Designing a minibinder against THEM4

A histidine lay at the centre of the site on the target, acyl-coenzyme A thioesterase THEM4, ringed by aromatic side chains from the starting binder. The binder, 79 residues long, also paired its last strand with a target strand and rested its helix against a hydrophobic helical face. All structures and binding outcomes here were computed, and none was measured.

Target sequence: MDLSLPNPSWSKDMRLLFDQFMKKSEDGSWKHLPSYKNKFSRRIEDIKVFFPDAKLIKEKISQAQLFPRNFEEGLGFEYAMFHNHAEDRTVCIFQGGPYLQGAPGFLHGGAIATMIDSTLGMTALIAGGIVMTANLNINFKRPIPLCSVVVINSQVDKVEGRKLFLSCNIRSVDEQTLYSEATSLFVKLDPEKSLT

Starting binder: DELEKLIKFMKRLAPVLIKELKKDDPDIEVKSIIITPGKKKSTGSDFVLLTITFKDGDVYEVATWNDEDGNLLVWFFSN

Backbone model:
């Protein structure tokens, strides 16, 4: 089951925004990112034999195995991500459920930070391969109401050698409210040396 | 020249991917193979998308580009 597809817990706003991005994806500029590993990732070692000079990027763990995907439907993190290669930009549409409450009626700051890190991390992974977060700075400007829908927009601002500088913001569906901003530095890892 | 190398790589990759998929499903039929060049805004670097569409409606998409260190990166999207 793809946890990044519509389910009954999605509000009207969430579903409409998902449909808008699916429409944007029809010309190939945007790509919906599923919650499970693609079929080629299971065969990457077999494919790599034929292309030893290529670095084939894959997720280490399926999104379906990550804790944000493992709440009961509607109670935690409901989200879908879309990526644009030309812009090095990832958009996450996100509806935070009641188990993510911090202050009464509002999302926990840790839940917000989790989605910021997830969206930035996906953007960095696609742009640079295996990376580690070296720095994450979040400015929480306004509290996010529970069960509201927000848009997390993350992009690569610049690349300097092994360093990827990213920024992101969280806005309401109508873009009139800025909830949070973030900047981050990611550093590319050499898989052969990351454990030494 | 960089773009030409990326396109050539994708032309080599496509038949290998189809061969690997046929190991699990020998009867799959390719409907189209499309190679689309582009430029990354963040670096100005070329990238190339490979889109394989099958008659059953499945679509497989792969992106390739060179990073700042000259490594050839390949990202596989799921359908």
């Amino acid at each position: 089951m793809d946890l990044s597809l519509p389910n009954p817990s999605w509000s009207k706003d969430m579903r409409l925004l998902f449909d808008q991005f699916m429409k944007k994806s029809e010309d190939g500029s945007w790509k919906h990112l599923p919650s499970y590993k693609n079929k080629f990732s299971r065969r990457i070692e077999d494919i790599k034999v034929f292309f030893p000079d290529a670095k084939l990027i894959k997720e280490k763990i399926s999104q379906a195995q990550l804790f944000p995907r493992n709440f009961e439907e509607g109670l935690g993190f409901e989200y879908a991500m879309f990526h644009n290669h030309a812009e090095d930009r990832t958009v996450c549409i996100f509806q935070g459920g009641p188990y993510l409450q911090g202050a009464p009626g509002f999302l926990h700051g840790g839940a917000i930070a989790t989605m910021i890190d997830s969206t930035l991390g996906m953007t960095a992974l696609i742009a640079g391969g295996i990376v580690m977060t070296a720095n994450l700075n979040i400015n929480f400007k306004r509290p996010i109401p529970l069960c509201s829908v927000v848009v997390i927009n993350s992009q690569v601002d610049k690349v300097e050698g092994r360093k990827l500088f990213l920024s992101c913001n969280i806005r309401s569906v109508d873009e009139q409210t800025l909830y949070s901003e973030a900047t981050s530095l990611f550093v590319k890892l050499d898989p052969e040396k990351s454990l030494t | 020249d960089e773009l030409e190398k990326l396109i050539k790589f994708m032309k080599r990759l496509a038949p290998v991917l189809i061969k690997e998929l046929k190991k699990d499903d020998p009867d799959i039929e390719v409907k189209s193979i499309i190679i689309t060049p582009g430029k990354k805004k963040s670096t100005g670097s070329d990238f190339v998308l490979l889109t394989i569409t099958f008659k059953d409606g499945d679509v497989y998409e792969v992106a390739t580009w060179n990073d700042e260190d000259g490594n050839l990166l390949v990202w596989f999207f799921s359908n």

Each design was made from the template, meaning the best binder so far, and compared with it.

1. V74I lengthened a valine that packed against the target's L56 and made backbone hydrogen bonds to K55 and I57. Predicted binding was essentially unchanged, and the template stayed. Isoleucine kept those contacts and also reached the target's A54. Both side chains are β-branched and suit a strand, which probably made them interchangeable.

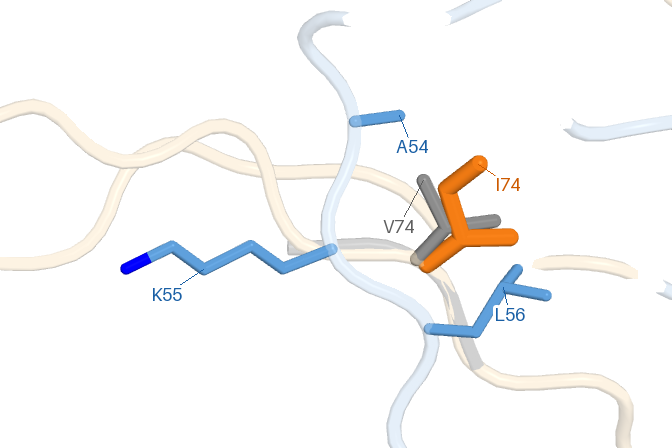
V74I beside the target's A54, K55 and L56, with the old side chain gray, the new one orange and target residues blue. Throughout, dashed lines are the polar contacts of just the one model drawn; the text goes by what most predictions agree on, which may be fewer bonds.

2. S42E replaced a loop serine that hydrogen-bonded to the target's D88 and touched V156. Predicted binding was weaker, and the substitution was dropped. No reliable pose emerged, but a carboxylate beside D88 would plausibly be repelled.

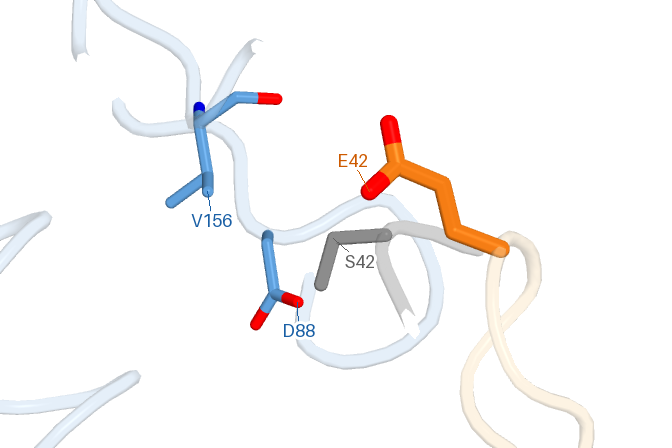
S42E with the target's D88 and V156.

3. E20R, L21F and D24E altered the binder's helix. E20 had touched the target's R43 and I47 near the like-charged D46, L21 had touched F40, and D24 had paired with R43. The design came out about level in predicted binding and was set aside. The new arginine formed a salt bridge with the target's D46, but the glutamate lost R43 and the phenylalanine only grazed F40. Gain and loss may have cancelled.

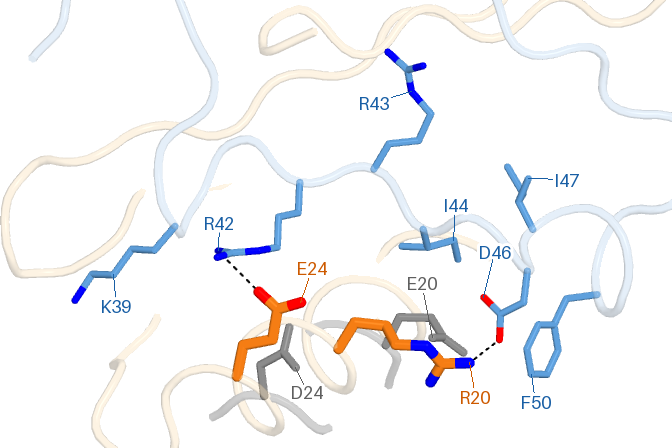
E20R and D24E near the target's R43, D46 and I47.

4. E20L, W75F and F77P came together. E20 lay against the target's R43 and I47, W75 against I57, L125 and I126, and F77 against K31, L33, H83 and H85. Predicted binding hardly moved, so the template remained. The leucine packed along the target's R43, D46 and I47, and F75 kept the tryptophan's partners, while proline gave up most of its predecessor's contacts. New contacts from the binder's F76 to the target's I44, I47 and I57 may have compensated.

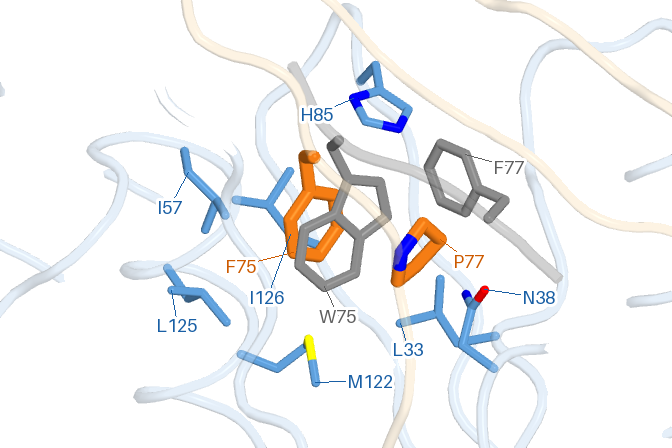
W75F and F77P among the target's L33, I57, H85, L125 and I126.

5. F9P, K40Q and V62I replaced a phenylalanine on the target's F51 and A54, a lysine paired with D88, and a valine that just brushed F40. Predicted binding weakened, and none was kept. The pose was too uncertain to read. Proline could have disrupted the binder's helix and glutamine could not form the salt bridge, but their effects were not separated.

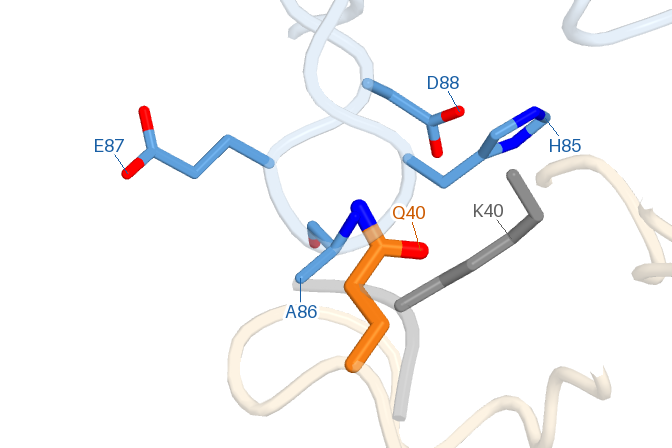
K40Q near the target's H85 and D88, with the variant laid onto the template's pose.

6. S42R returned to the serine beside the target's D88 and V156. Predicted binding was stronger, and this design became the template. Arginine formed a salt bridge with D88 and still packed on V156. With glutamate unfavourable here and serine intermediate, charge complementarity was the likely explanation.

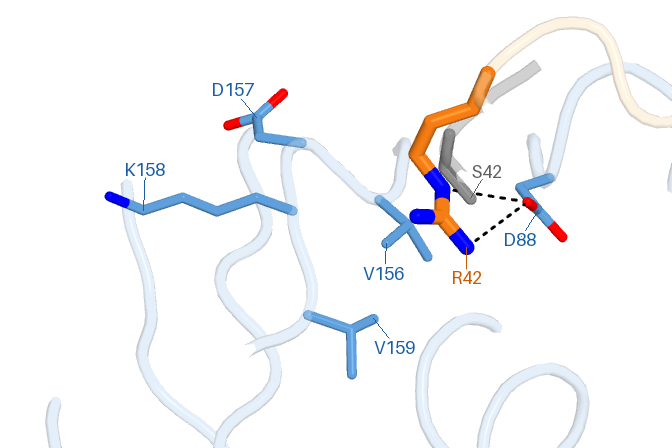
S42R with the target's D88, V156 and V159.

7. E20R, R42S and S78E removed the binder's salt bridges to the target's R43 and D88 and replaced a serine resting on N38. Predicted binding was far weaker, and the template was retained. No dependable pose was found. Undoing the arginine at 42 probably contributed, and E20R had been tolerated in design 3, but the glutamate's share remained unknown.

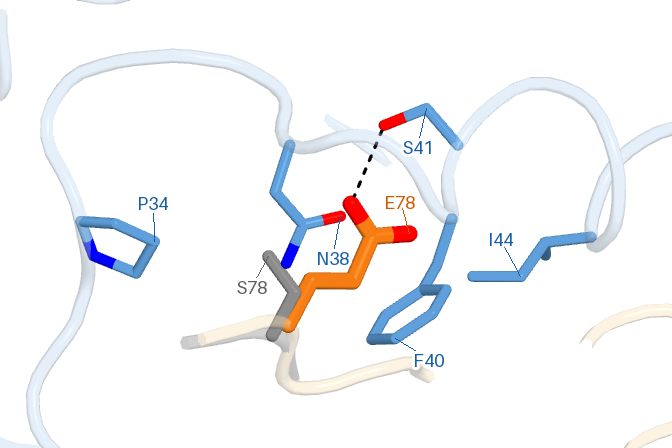
S78E near the target's P34, N38 and F40.

8. K39I, L49W and S78N changed a lysine that grazed the target's A86, a leucine that grazed G28 and K31, and the serine on N38. This gave much stronger predicted binding, and all three were carried forward. W49 packed on the target's K31 and H85, and N78 hydrogen-bonded to the backbone of Y36, while the isoleucine remained peripheral. The binder's W75 also picked up the target's L33 and H83, although it lost L125. Fuller packing around the histidines and the new hydrogen bond were both plausible causes, though neither was isolated.

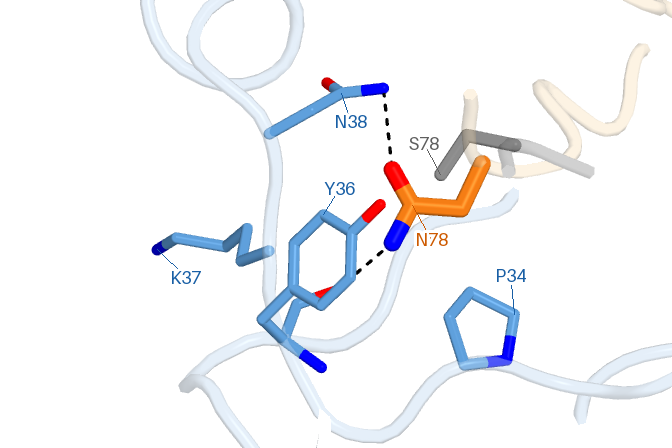
S78N beside the target's P34, Y36 and N38.

9. L21A, D56N and W75F replaced the leucine on the target's F40, an aspartate with no stable target contact, and the tryptophan now spanning L33, I57, H83, H85 and I126. The result was weaker predicted binding, and the design was discarded. Neither alanine nor asparagine engaged the target. F75 touched its I57, L125 and I126 but missed L33 and both histidines. W75F may have cost more than in design 4 because the tryptophan now had more to lose, although L21A could also have mattered.

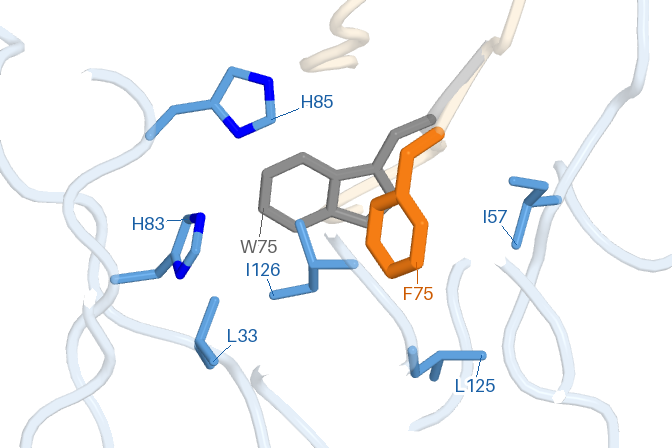
W75F among the target's L33, I57, H83, H85 and I126.

10. R12K, K23R and F77E changed an arginine on the target's F51, a lysine at the fringe of R43, and a phenylalanine lying along K31 through P34. There was no real change in predicted binding, and the template stood. K12 still packed on F51, R23 paired with the target's D46 while approaching the like-charged R43, and E77 kept only K31. As in design 4, the ring at 77 seemed dispensable.

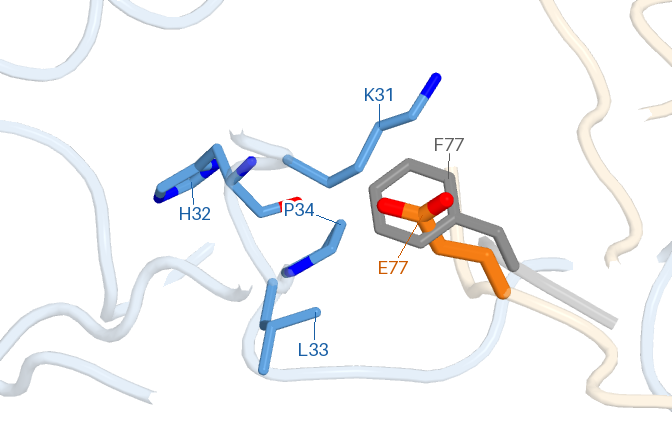
F77E beside the target's K31, H32, L33 and P34.

11. D46P, F76L and N79L replaced a binder aspartate with no lasting target contact, a phenylalanine against the target's F40, I44, I47 and L56, and a terminal asparagine that skimmed Y36 and N38. Predicted binding strengthened, making this the new template. L76 packed on the target's I44 and K58 and made a backbone hydrogen bond with I57, while L79 also settled on I44. The smaller residue at 76 may have let the strands pair further. The proline made no steady contact, though an effect on the binder's own shape could not be excluded.

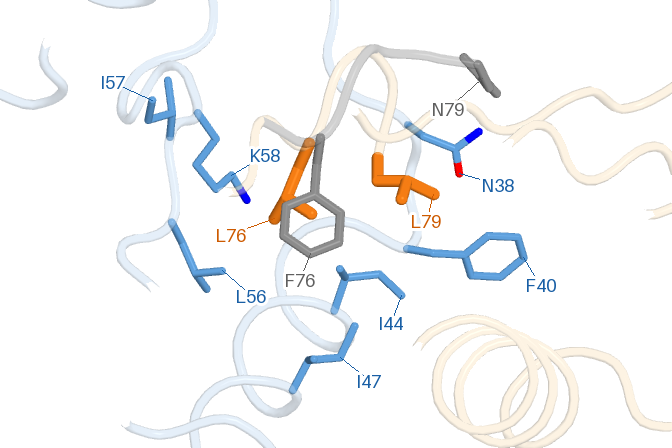
F76L and N79L around the target's I44, I57 and K58.

12. E20L, E61D and W75F changed a glutamate now only skirting the target's R43, I44 and F50, another paired with K31, and the tryptophan against L33, I57, I126 and the histidines. Predicted binding became much weaker, and none was adopted. L20 packed on the target's D46 and I47, and D61 preserved the salt bridge. F75 again missed L33, H83 and H85, making it the likeliest cause, though the binder's D67 also lost the target's K188.

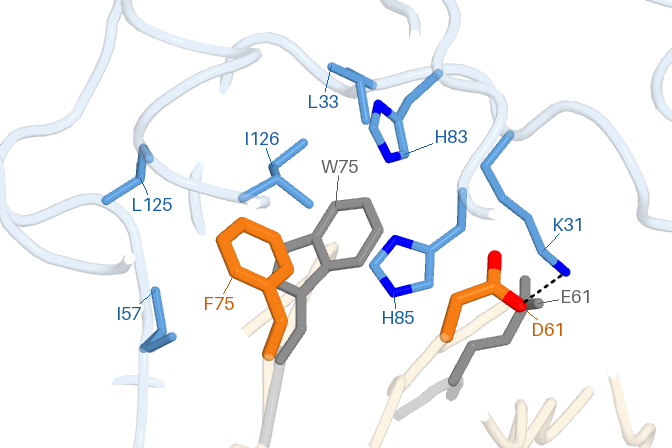
W75F and E61D with the target's K31, L33, I57, H83 and H85.

13. W65H, L72K and W75F replaced both of those neighbouring tryptophans, which shared the target's I57, H85 and I126, along with a leucine on A54. Far weaker binding was predicted, so the template was kept. H65 hydrogen-bonded to the target's I126 backbone and touched A127, but left I57 and H85. F75 also lost H85, whereas K72 retained the leucine's contacts. Shrinking both rings probably left this patch poorly covered.

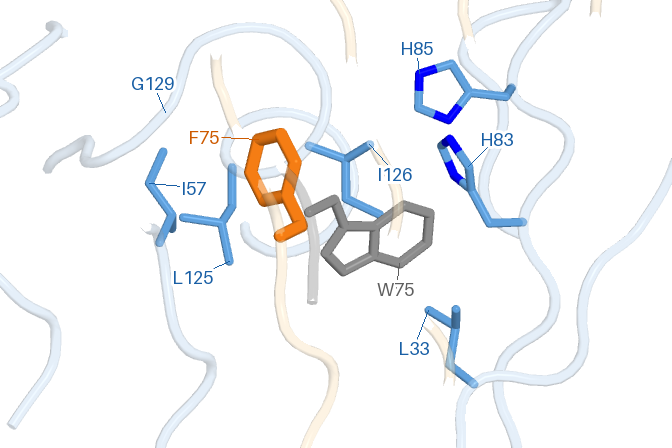
W75F with the target's I57, H83, H85, I126 and G129.

14. L72K was made alone, at the leucine that touched the target's A54 and bonded to the K55 backbone. Predicted binding stayed about the same, as did the template. Lysine lost A54 but kept the backbone bond, suggesting that the main chain mattered most here and that the loss in design 13 came from the tryptophan substitutions.

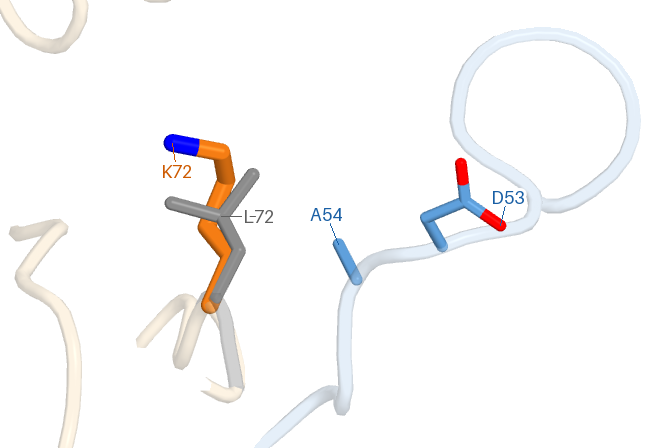
L72K beside the target's D53 and A54.

15. L21I, D67L and W75L replaced the leucine on the target's F40, the aspartate paired with K188, and the tryptophan reaching from L33 to I126. Predicted binding was much weaker, and the design was not kept. The pose shifted, with I21 and L75 making no stable target contact and L67 only brushing the target's I126 through G129. Losing aromatic packing and a salt bridge together may have dislodged the binder.

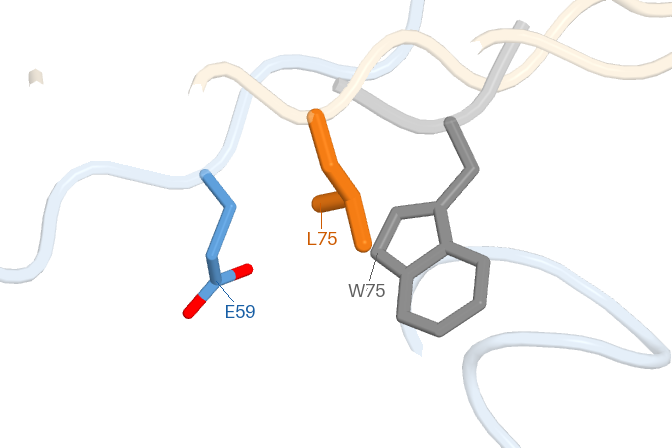
W75L near the target's E59, with the old binder laid onto the new pose.

Design 11 was the best overall, with a confidently modelled interface and far stronger predicted binding than the start. It carried K39I, S42R, D46P, L49W, F76L, S78N and N79L.

Final binder: DELEKLIKFMKRLAPVLIKELKKDDPDIEVKSIIITPGIKKRTGSPFVWLTITFKDGDVYEVATWNDEDGNLLVWLFNL

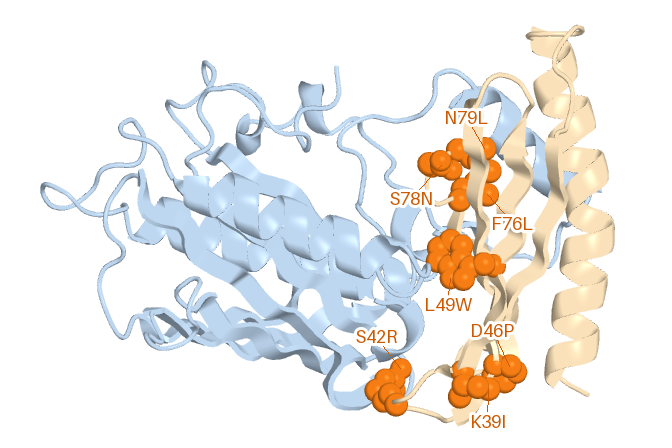
The final complex, with the target pale blue, the binder pale orange and side chains that differ from the start as orange spheres.

The predictions favoured large aromatic side chains around the target's H85 and its neighbours, supplied by the binder's W49, W65 and W75. They also favoured positive charge facing the target's D88, where R42 was the only gain traced to a single substitution and K40 added another salt bridge. Binder positions 72, 74 and 76 paired through their backbones with the target's K55 and I57, with latitude in the side chains at 72 and 74.

The best model also placed leucines at 76 and 79 against the target's I44, hydrophobic helix residues against F40, I47, F50 and F51, and acidic residues opposite K31, R43 and K188. Binder position 77 appeared tolerant. The predictions argued against an acid at 42 and, less directly, against shrinking W65 or W75, replacing D67 with a hydrophobic residue or putting proline in the helix, since those were only tested alongside other substitutions.